# Designing a nanobody against SdhE

The target is the FAD assembly factor SdhE from Rhodobacterales.

Target sequence: MIPGENPVTDTETRRKRLKIRAWRRGIKEMDLILGGYADAELAGMDDDQLALFEAVLGENDHDLYSWVTGQTSAPDRFAPLMAALGRRAAGLGR

Starting nanobody, numbered sequentially like the target: QVQLVETGGGLVQAGGSLRLSCAASGNISSILFMGWFRQAPGKQRELVAAINLGGYTVYADSVKGRFTISRDNTKGSVYLQMNSLKPEDTAVYYCAALSLSSEGFEWNYWGRGTQVTVSS

The predicted pose of the binder on its target:
């Protein structure tokens, strides 16, 4: 058996796919917010963080924008990531 | 498209308090954060505090525990409560707003600034 023969390669392929999805949004605001975050953070995400990021990428762009700006409350599971997206977009650090 | 007007600056003794206010008008729906920057003579302008529409806040380390940023969304106003003031807090304080530009979100809107002077 060749257990985990290419676990790094599989994760790197997943990260590349998620980066493309992050940059291909329906509104420019979300391109910049999600794509910029992906460029900066994807390499450091573990499997749970990647799964959460992927779930966020599946959401409607107008909903995402309203959550990141704080216009509406994000679902609890997304709230920490929405705050991180906003901080990074603003250049305010972690 | 967005106008920012600061009030509340002045002269105060060390250990004292001041409350700055910033009124925003115009198309504020595109604003990700509003905040306060300060610039002392001969120094670079630095972020003091920022707040988004939902009340999430960020502070410079030098002011944590002493300054509180808050927001009144019904008035479109942002406030900076400055307690335990030190002479090192002496600066012109600017209200600013982060909005979308072609290069990303940037601090595109600035007030004229209000002077805060903390005497020994």
């Amino acid at each position: 058996m060749i257990p985990g023969e290419n676990p790094v390669t599989d994760t790197e392929t997943r990260r590349k796919r998620l980066k493309i999805r992050a940059w291909r949004r329906g509104i420019k605001e979300m391109d910049l917010i999600l794509g910029g975050y992906a460029d900066a953070e994807l390499a450091g995400m573990d499997d749970d963080q990647l799964a959460l990021f992927e779930a966020v990428l599946g959401e409607n762009d107008h909903d995402l924008y309203s959550w990141v700006t704080g216009q509406t409350s994000a679902p609890d599971r997304f709230a920490p990531l929405m705050a991180a997206l906003g901080r990074r977009a603003a250049g305010l650090g972690r | 498209q967005v106008q920012l007007v600061e009030t509340g600056g002045g002269l105060v003794q060390a250990g004292g308090s001041l409350r700055l206010s910033c009124a925003a008008s115009g198309n504020i729906s595109s604003i990700l954060f509003m905040g306060w920057f300060r610039q002392a003579p001969g120094k670079q302008r630095e972020l003091v505090a920022a707040i988004n529409l939902g009340g999430y806040t960020v502070y410079a380390d030098s002011v944590k525990g002493r300054f509180t940023i808050s927001r009144d969304n019904t008035k479109g106003s942002v406030y900076l409560q400055m307690n335990s003031l030190k002479p090192e807090d002496t600066a012109v304080y600017y209200c600013a707003a982060l909005s979308l530009s072609s290069e990303g979100f940037e601090w595109n809107y600035w007030g004229r600034g209000t002077q805060v002077t903390v005497s020994s």

All structures and binding outcomes here are computational predictions, and none has been measured.

## Tyr56 to Val

The binder's Tyr56, in CDR2, rests against Ala83 and Arg87 of a target helix and hydrogen-bonds to that arginine. Replacing it with valine is predicted to improve binding.

Valine touches both residues. The tyrosine's hydrogen bond is gone, but the backbone of binder Thr57 now bonds to Arg87, and binder Asn52 bonds to the backbone of target Val68. Although some contacts disappear elsewhere, the smaller side chain may let CDR2 settle more comfortably. Val56 is carried forward.

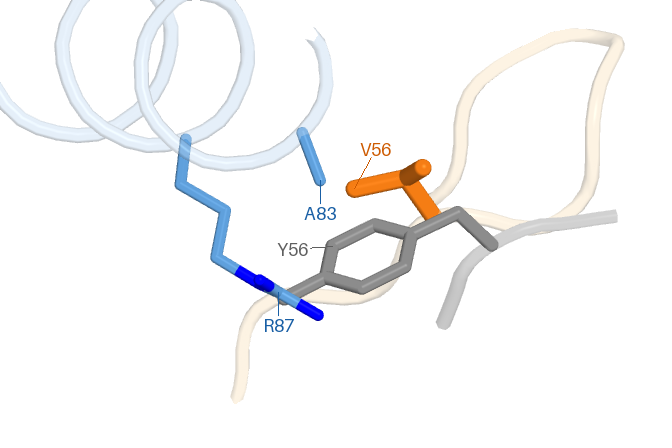
Tyr56 to Val beside target Ala83 and Arg87, with the old side chain gray, the new one orange and target residues blue. Each close-up shows one of several predicted models, with close polar atoms joined by dashes; only those that persist from model to model count as bonds in the text.

## Gly104 to Pro

The binder's Gly104, in CDR3, grazes target Leu32. According to the prediction, the proline variant binds worse than the best design so far.

Proline packs against target Lys28 and Leu32, but binder Val56 and Thr57 lose their hold on target Arg87. The rigid ring may shift the whole pose, gaining contact locally at CDR2's expense.

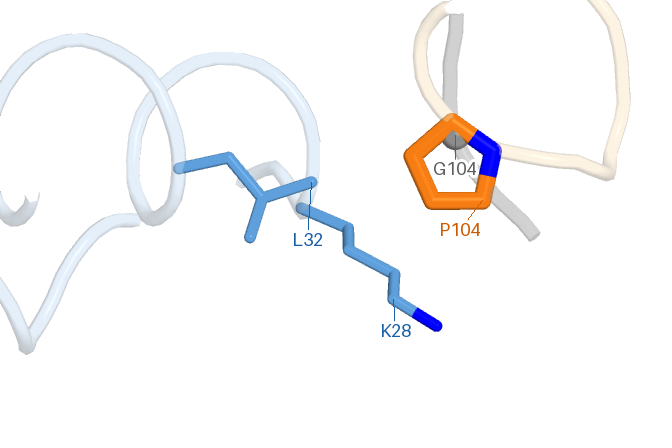
Gly104 to Pro near target Lys28 and Leu32, with the old binder laid onto the new pose.

## Gly104 to Ser

The same glycine, lightly touching target Leu32, now becomes serine. Should the binder carry this mutation, its predicted affinity will fall sharply.

No reliable bound structure emerges. Since both proline and serine fare worse, the loop may need glycine's small size or backbone freedom.

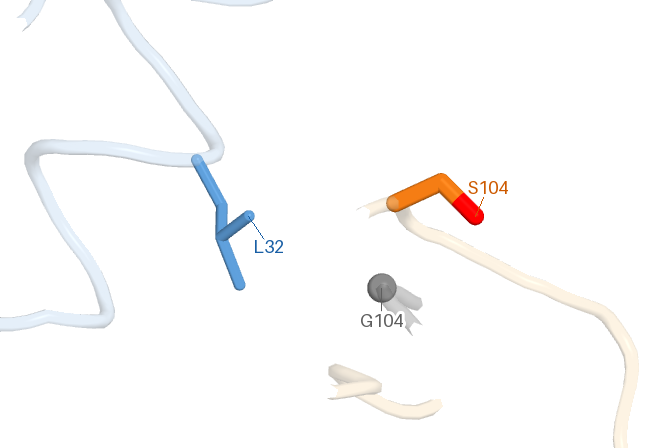
Gly104 to Ser near target Leu32.

## Glu106 to Arg

The binder's Glu106, in CDR3, lies at the fringe of target Gly93 and Arg94. Mutating it to arginine is predicted to impair binding severely.

The new side chain packs against target Arg94, while binder Thr57 loses its hydrogen bond to target Arg87. Placing two positive charges together is a plausible cause of the decline.

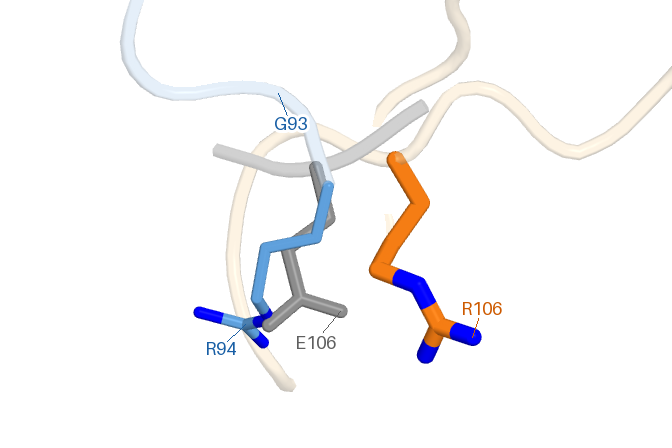
Glu106 to Arg beside target Gly93 and Arg94.

## Val56 to Thr

The binder's Val56 contacts target Ala83 and Arg87. According to the prediction, the threonine variant binds less well than the best design so far.

Threonine retains only Ala83, and the bond from binder Thr57 to Arg87 disappears. Threonine resembles valine in shape but swaps a methyl for a hydroxyl, so this site seems to prefer a compact, nonpolar side chain.

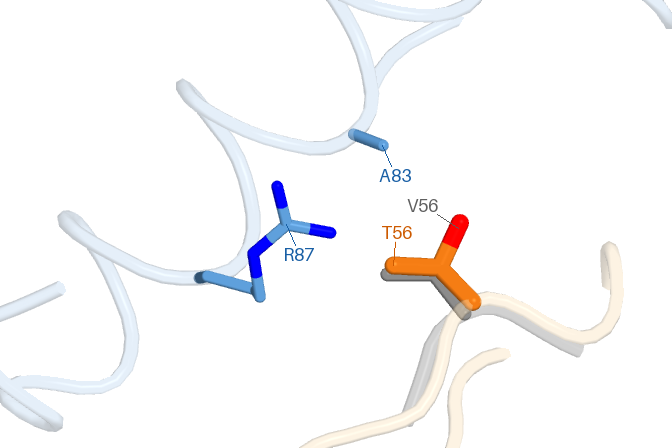
Val56 to Thr beside target Ala83 and Arg87.

## Gly54 to Val

The binder's Gly54, in CDR2, brushes target Thr69 and Gly70. With valine here, affinity is expected to drop steeply.

The complex can no longer be modelled with confidence. Glycine often permits tight turns, and a branched side chain may distort this one or crowd the target loop.

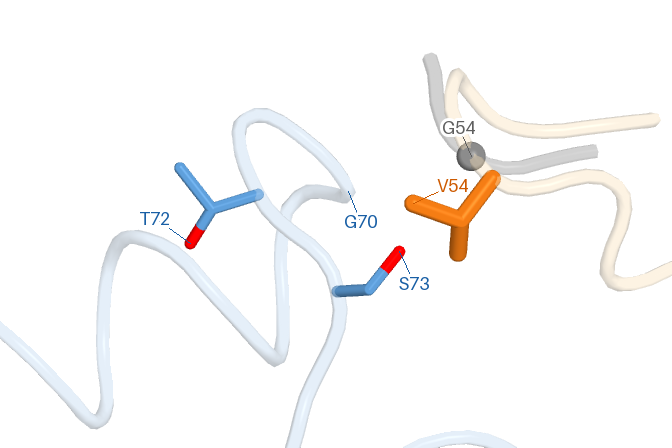
Gly54 to Val near target Gly70, Thr72 and Ser73.

## Ser30 to Leu

The binder's Ser30, in CDR1, makes only glancing contact with target Tyr65. Changing it to leucine weakens the predicted binding.

Leucine makes the same marginal contact, so the contacts do not explain the loss.

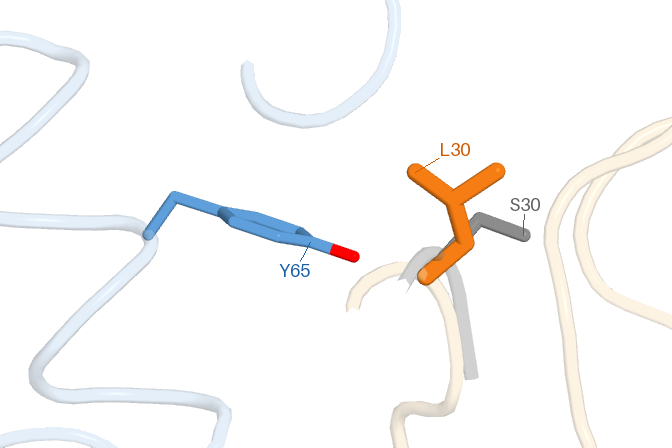
Ser30 to Leu near target Tyr65.

## Asn52 to His and Phe105 to Trp

The binder's Asn52, in CDR2, hydrogen-bonds to the backbone of target Val68 and packs against Thr69. Its Phe105, in CDR3, lies against target Glu29, Leu32 and Ile33. According to the prediction, the variant with histidine and tryptophan at these positions binds far worse than the best design so far.

No convincing pose is found. Both mutations enlarge interface residues, and either could disrupt the fit.

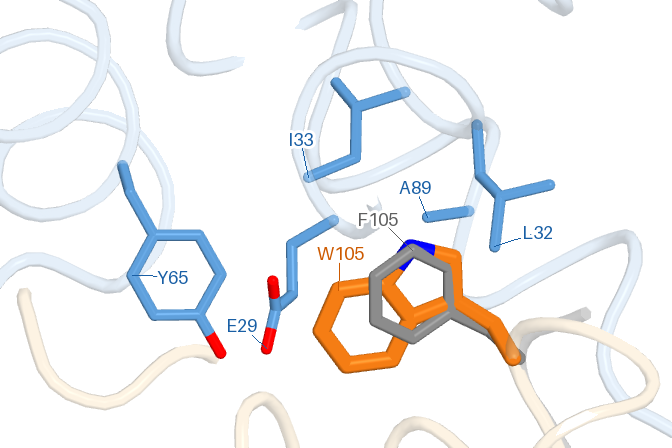
Phe105 to Trp among target Glu29, Leu32, Ile33, Tyr65 and Ala89, with the variant laid onto the earlier design's pose.

## Val58 to Leu

The binder's Val58, in CDR2, leans on target Arg87. Should the binder carry leucine instead, its predicted affinity will rise.

Leucine keeps that contact and reaches target Ala90, one helical turn along. Binder Trp107 also packs against Ala90 and hydrogen-bonds to its backbone. The longer side chain likely covers more of this nonpolar patch. Leu58 joins Val56 in the best design so far.

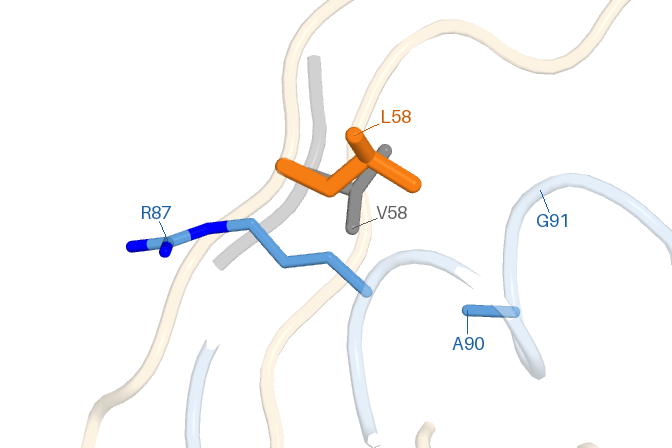
Val58 to Leu beside target Arg87, Ala90 and Gly91.

## Ser30 to Ile

The binder's Ser30, still just skimming target Tyr65, becomes isoleucine. This is predicted to impair binding greatly.

Isoleucine gains no real contact, and although binder Phe105 reaches target Ala89, the interface offers no clear explanation. Both leucine and isoleucine may be unfavorable because they leave hydrophobic surface exposed.

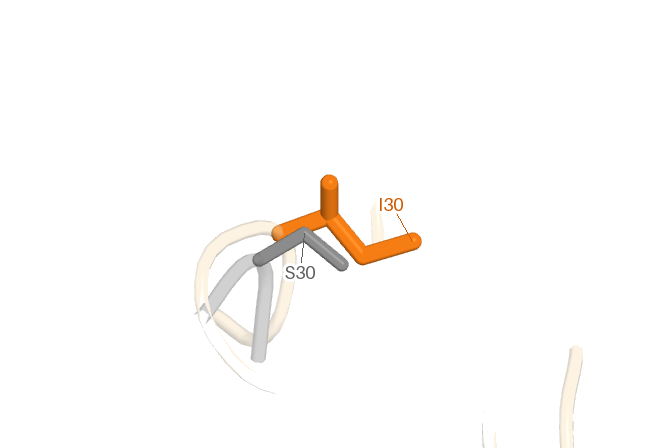
Ser30 to Ile, with no target residue close enough to be drawn.

## Asn52 to Trp

The binder's Asn52 sits against target Thr69 and bonds to the backbone of Val68. According to the prediction, the tryptophan variant binds much more weakly than the best design so far.

The ring touches target Val68, Thr69, Gly86 and Ala89, but asparagine's hydrogen bond is lost. The backbone bond to Thr69 also moves from binder Leu53 to Gly54. The bulk apparently pushes CDR2 out of register, a cost that broader packing does not repay.

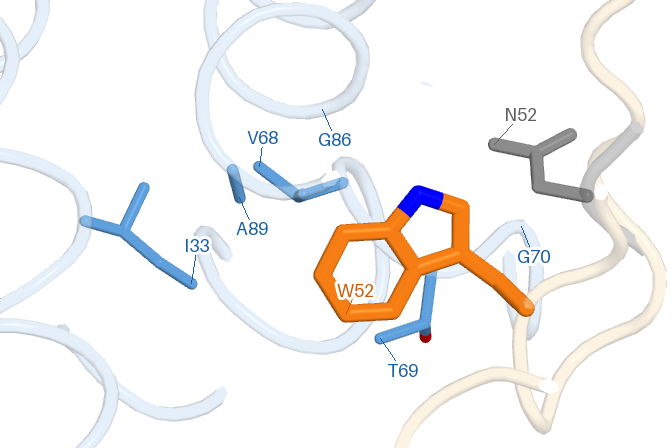
Asn52 to Trp among target Ile33, Val68, Thr69, Gly70, Gly86 and Ala89.

## Ser29 to Asp

The binder's Ser29, in CDR1, is in faint contact with target Gln71. With aspartate here, affinity is expected to hold roughly steady.

Aspartate stays equally peripheral, which may be why its charge matters little. The best design so far keeps serine.

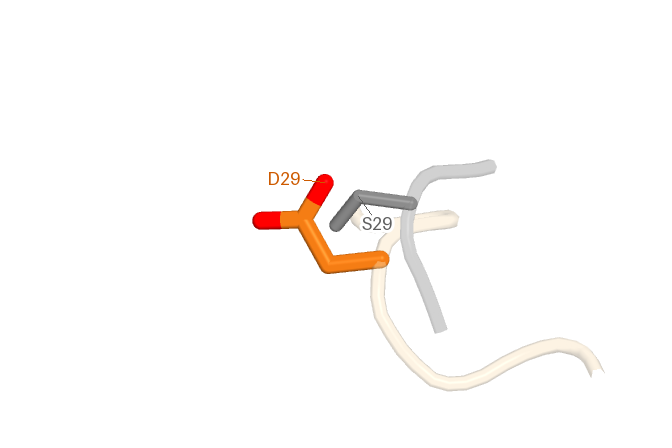
Ser29 to Asp, with no target residue near enough to be drawn.

## Leu100 to Arg and Trp107 to Tyr

In the binder's CDR3, Leu100 packs against target Glu29. Trp107 contacts target Ala90, Gly93 and Arg94 and hydrogen-bonds to the Ala90 backbone. Changing them to arginine and tyrosine, respectively, strengthens the modelled binding.

Arg100 only grazes target Gln71, with no salt bridge to Glu29. Tyr107 preserves the hydrogen bond and the Gly93 contact. Binder Phe33 shifts from target Gly86 to Thr69 and Ala89, while Val56 and Thr57 release target Arg87. The gain may come from this resettling, but neither mutation can be credited alone. Both are carried forward.

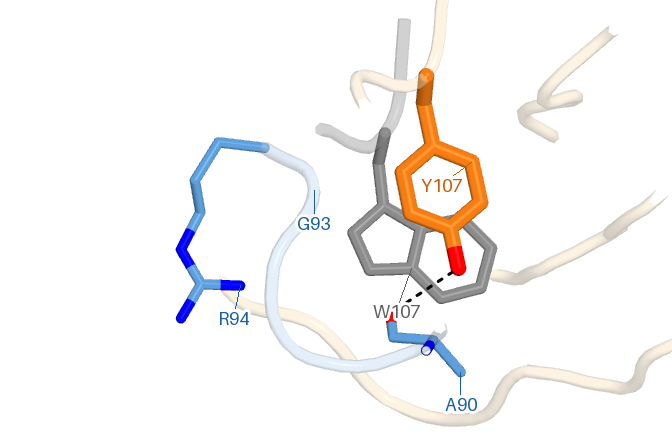
Trp107 to Tyr beside target Ala90, Gly93 and Arg94.

## Arg100 to His and Gly104 to Arg

The binder's Arg100 brushes target Gln71, and the backbone of Gly104 now hydrogen-bonds to target Glu29. According to the prediction, the variant with His100 and Arg104 binds far worse than the best design so far.

The new residues scarcely reach target Tyr65 and Leu32, respectively. The Glu29 bond disappears, as do the bonds from binder Phe105 and Glu106 to the backbone of target Gly93 and Arg94. This fits a need for glycine at 104, though His100 may contribute.

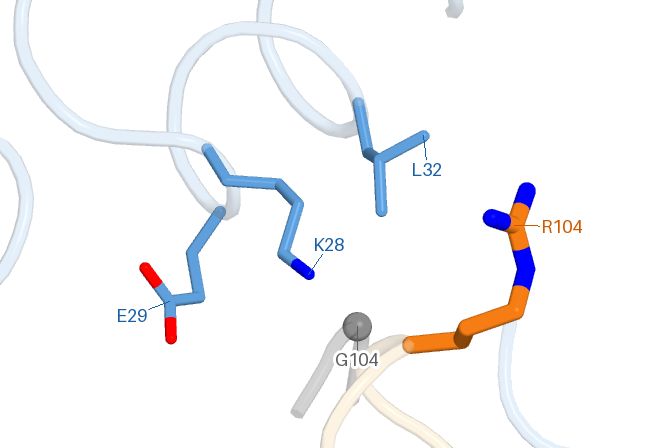
Gly104 to Arg near target Lys28, Glu29 and Leu32.

## Ala50 to Pro and Thr57 to Phe

In the binder's CDR2, Ala50 lightly touches target Ala90, and Thr57 lightly touches target Arg87. Should the binder carry Pro50 and Phe57, its predicted affinity will stay about the same.

Proline packs against Ala90, while phenylalanine remains marginal. Binder Leu58 loses Ala90, and Phe105 loses its backbone bond to target Gly93. Gains and losses seem to cancel, and neither mutation is kept.

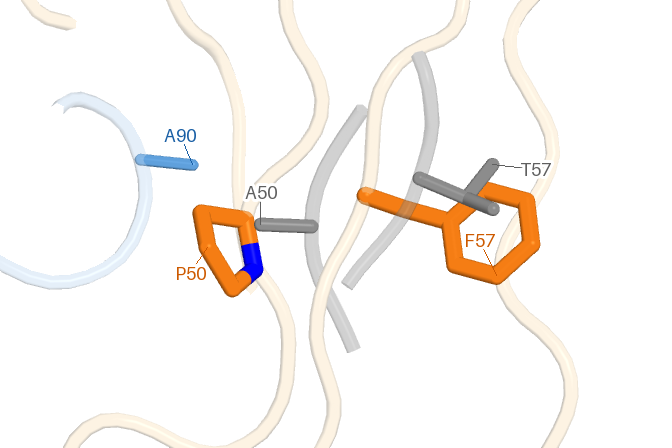
Ala50 to Pro and Thr57 to Phe, shown with target Ala90.

## Phe105 to Tyr

The binder's Phe105 nestles among target Glu29, Ile33, Tyr65, Ala89 and Leu92, with a backbone bond to Gly93. Mutating it to tyrosine is predicted to cause a large loss of binding.

The ring loses Ile33, the Gly93 bond breaks, and neighboring Gly104 and Glu106 lose their hydrogen bonds to the target. This largely nonpolar pocket seems unable to accommodate an extra hydroxyl without displacing CDR3.

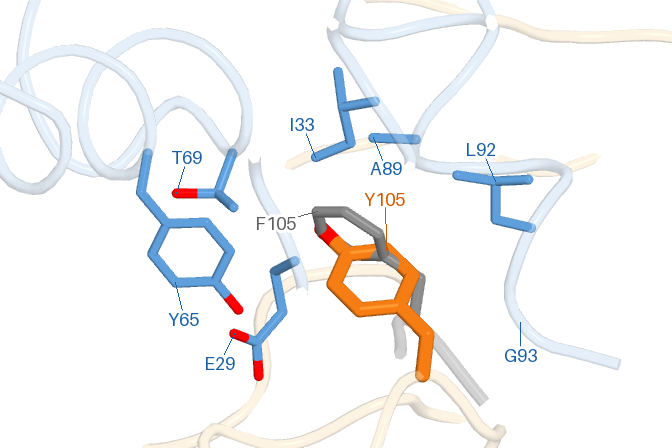
Phe105 to Tyr among target Glu29, Ile33, Tyr65, Thr69, Ala89, Leu92 and Gly93.

## Asn52 to Phe

The binder's Asn52 still bonds to the backbone of target Val68 and touches Thr69. According to the prediction, the phenylalanine variant binds much worse than the best design so far.

It yields no dependable pose. Every ring tried here accompanies a large decline, suggesting that the site needs a small hydrogen-bonding side chain.

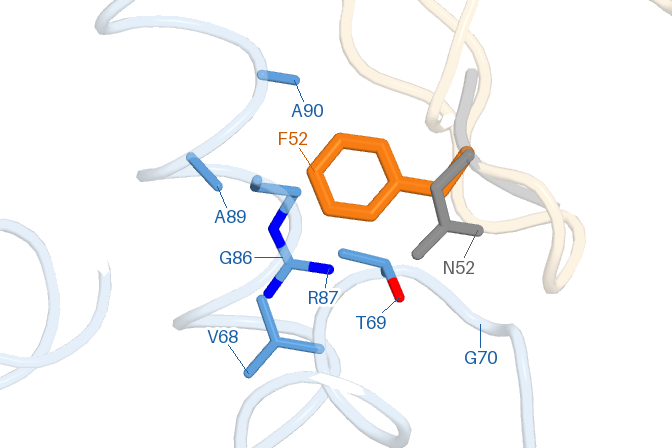
Asn52 to Phe near target Val68, Thr69, Gly86 and Ala89, with the variant laid onto the earlier design's pose.

## Phe33 to Thr and Glu106 to Trp

The binder's Phe33, in CDR1, covers target Thr69, Ala89 and Ala90, while Glu106 hydrogen-bonds to the backbone of target Arg94. With Thr33 and Trp106, affinity is expected to fall steeply.

The model cannot place this binder reliably. Lost aromatic packing, a lost polar contact or both could be responsible.

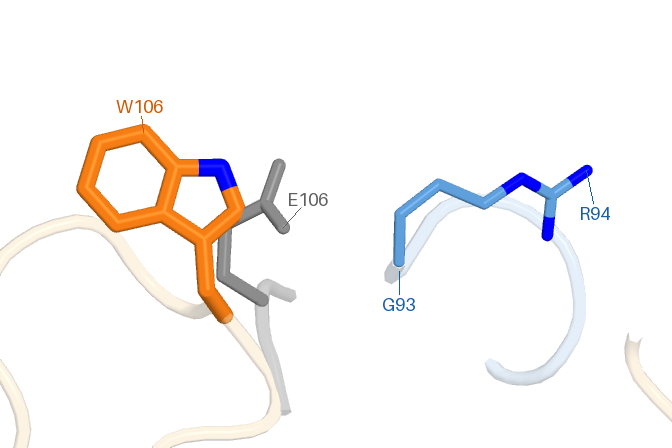
Glu106 to Trp near target Gly93 and Arg94, with the variant laid onto the earlier design's pose.

## The final design

The best design overall carries Tyr56 to Val, Val58 to Leu, Leu100 to Arg and Trp107 to Tyr. It is predicted to bind far better than the starting nanobody, with a confidently modelled interface.

Final sequence: QVQLVETGGGLVQAGGSLRLSCAASGNISSILFMGWFRQAPGKQRELVAAINLGGVTLYADSVKGRFTISRDNTKGSVYLQMNSLKPEDTAVYYCAALSRSSEGFEYNYWGRGTQVTVSS

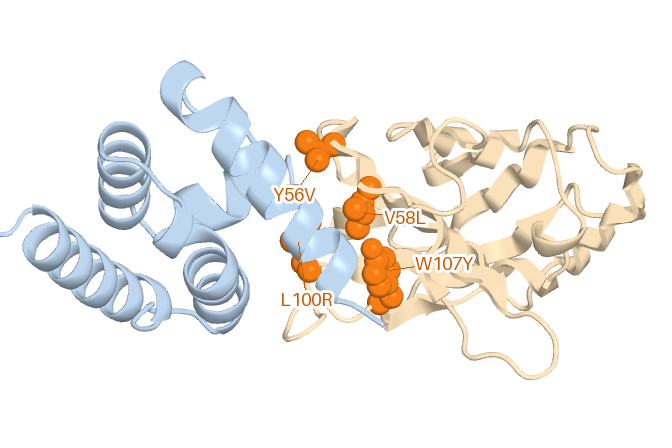
The final complex, with the target pale blue, the binder pale orange and side chains that differ from the start as orange spheres.

## What this target wants from a binder

The predictions favor nonpolar packing framed by hydrogen bonds to the target's backbone. In CDR3, they favor Phe105 in the pocket lined by target Ile33, Tyr65, Ala89 and Leu92, flanked by flexible Gly104 and acidic Glu106. Arg100 and Tyr107 are supported only as a pair.

In CDR2, the predictions favor small, polar Asn52 at target Val68, glycine at 54, compact Val56 against target Ala83 and the longer Leu58 against target Ala90. Binder Leu53 bonds to the backbone of target Thr69, and binder Leu32 and Phe33 pack against that threonine, though none of these is tested alone.

The predictions argue against rings at binder position 52, replacing either glycine, a hydroxyl at 56 or 105, a positive charge at 106, and large hydrophobic side chains at 30.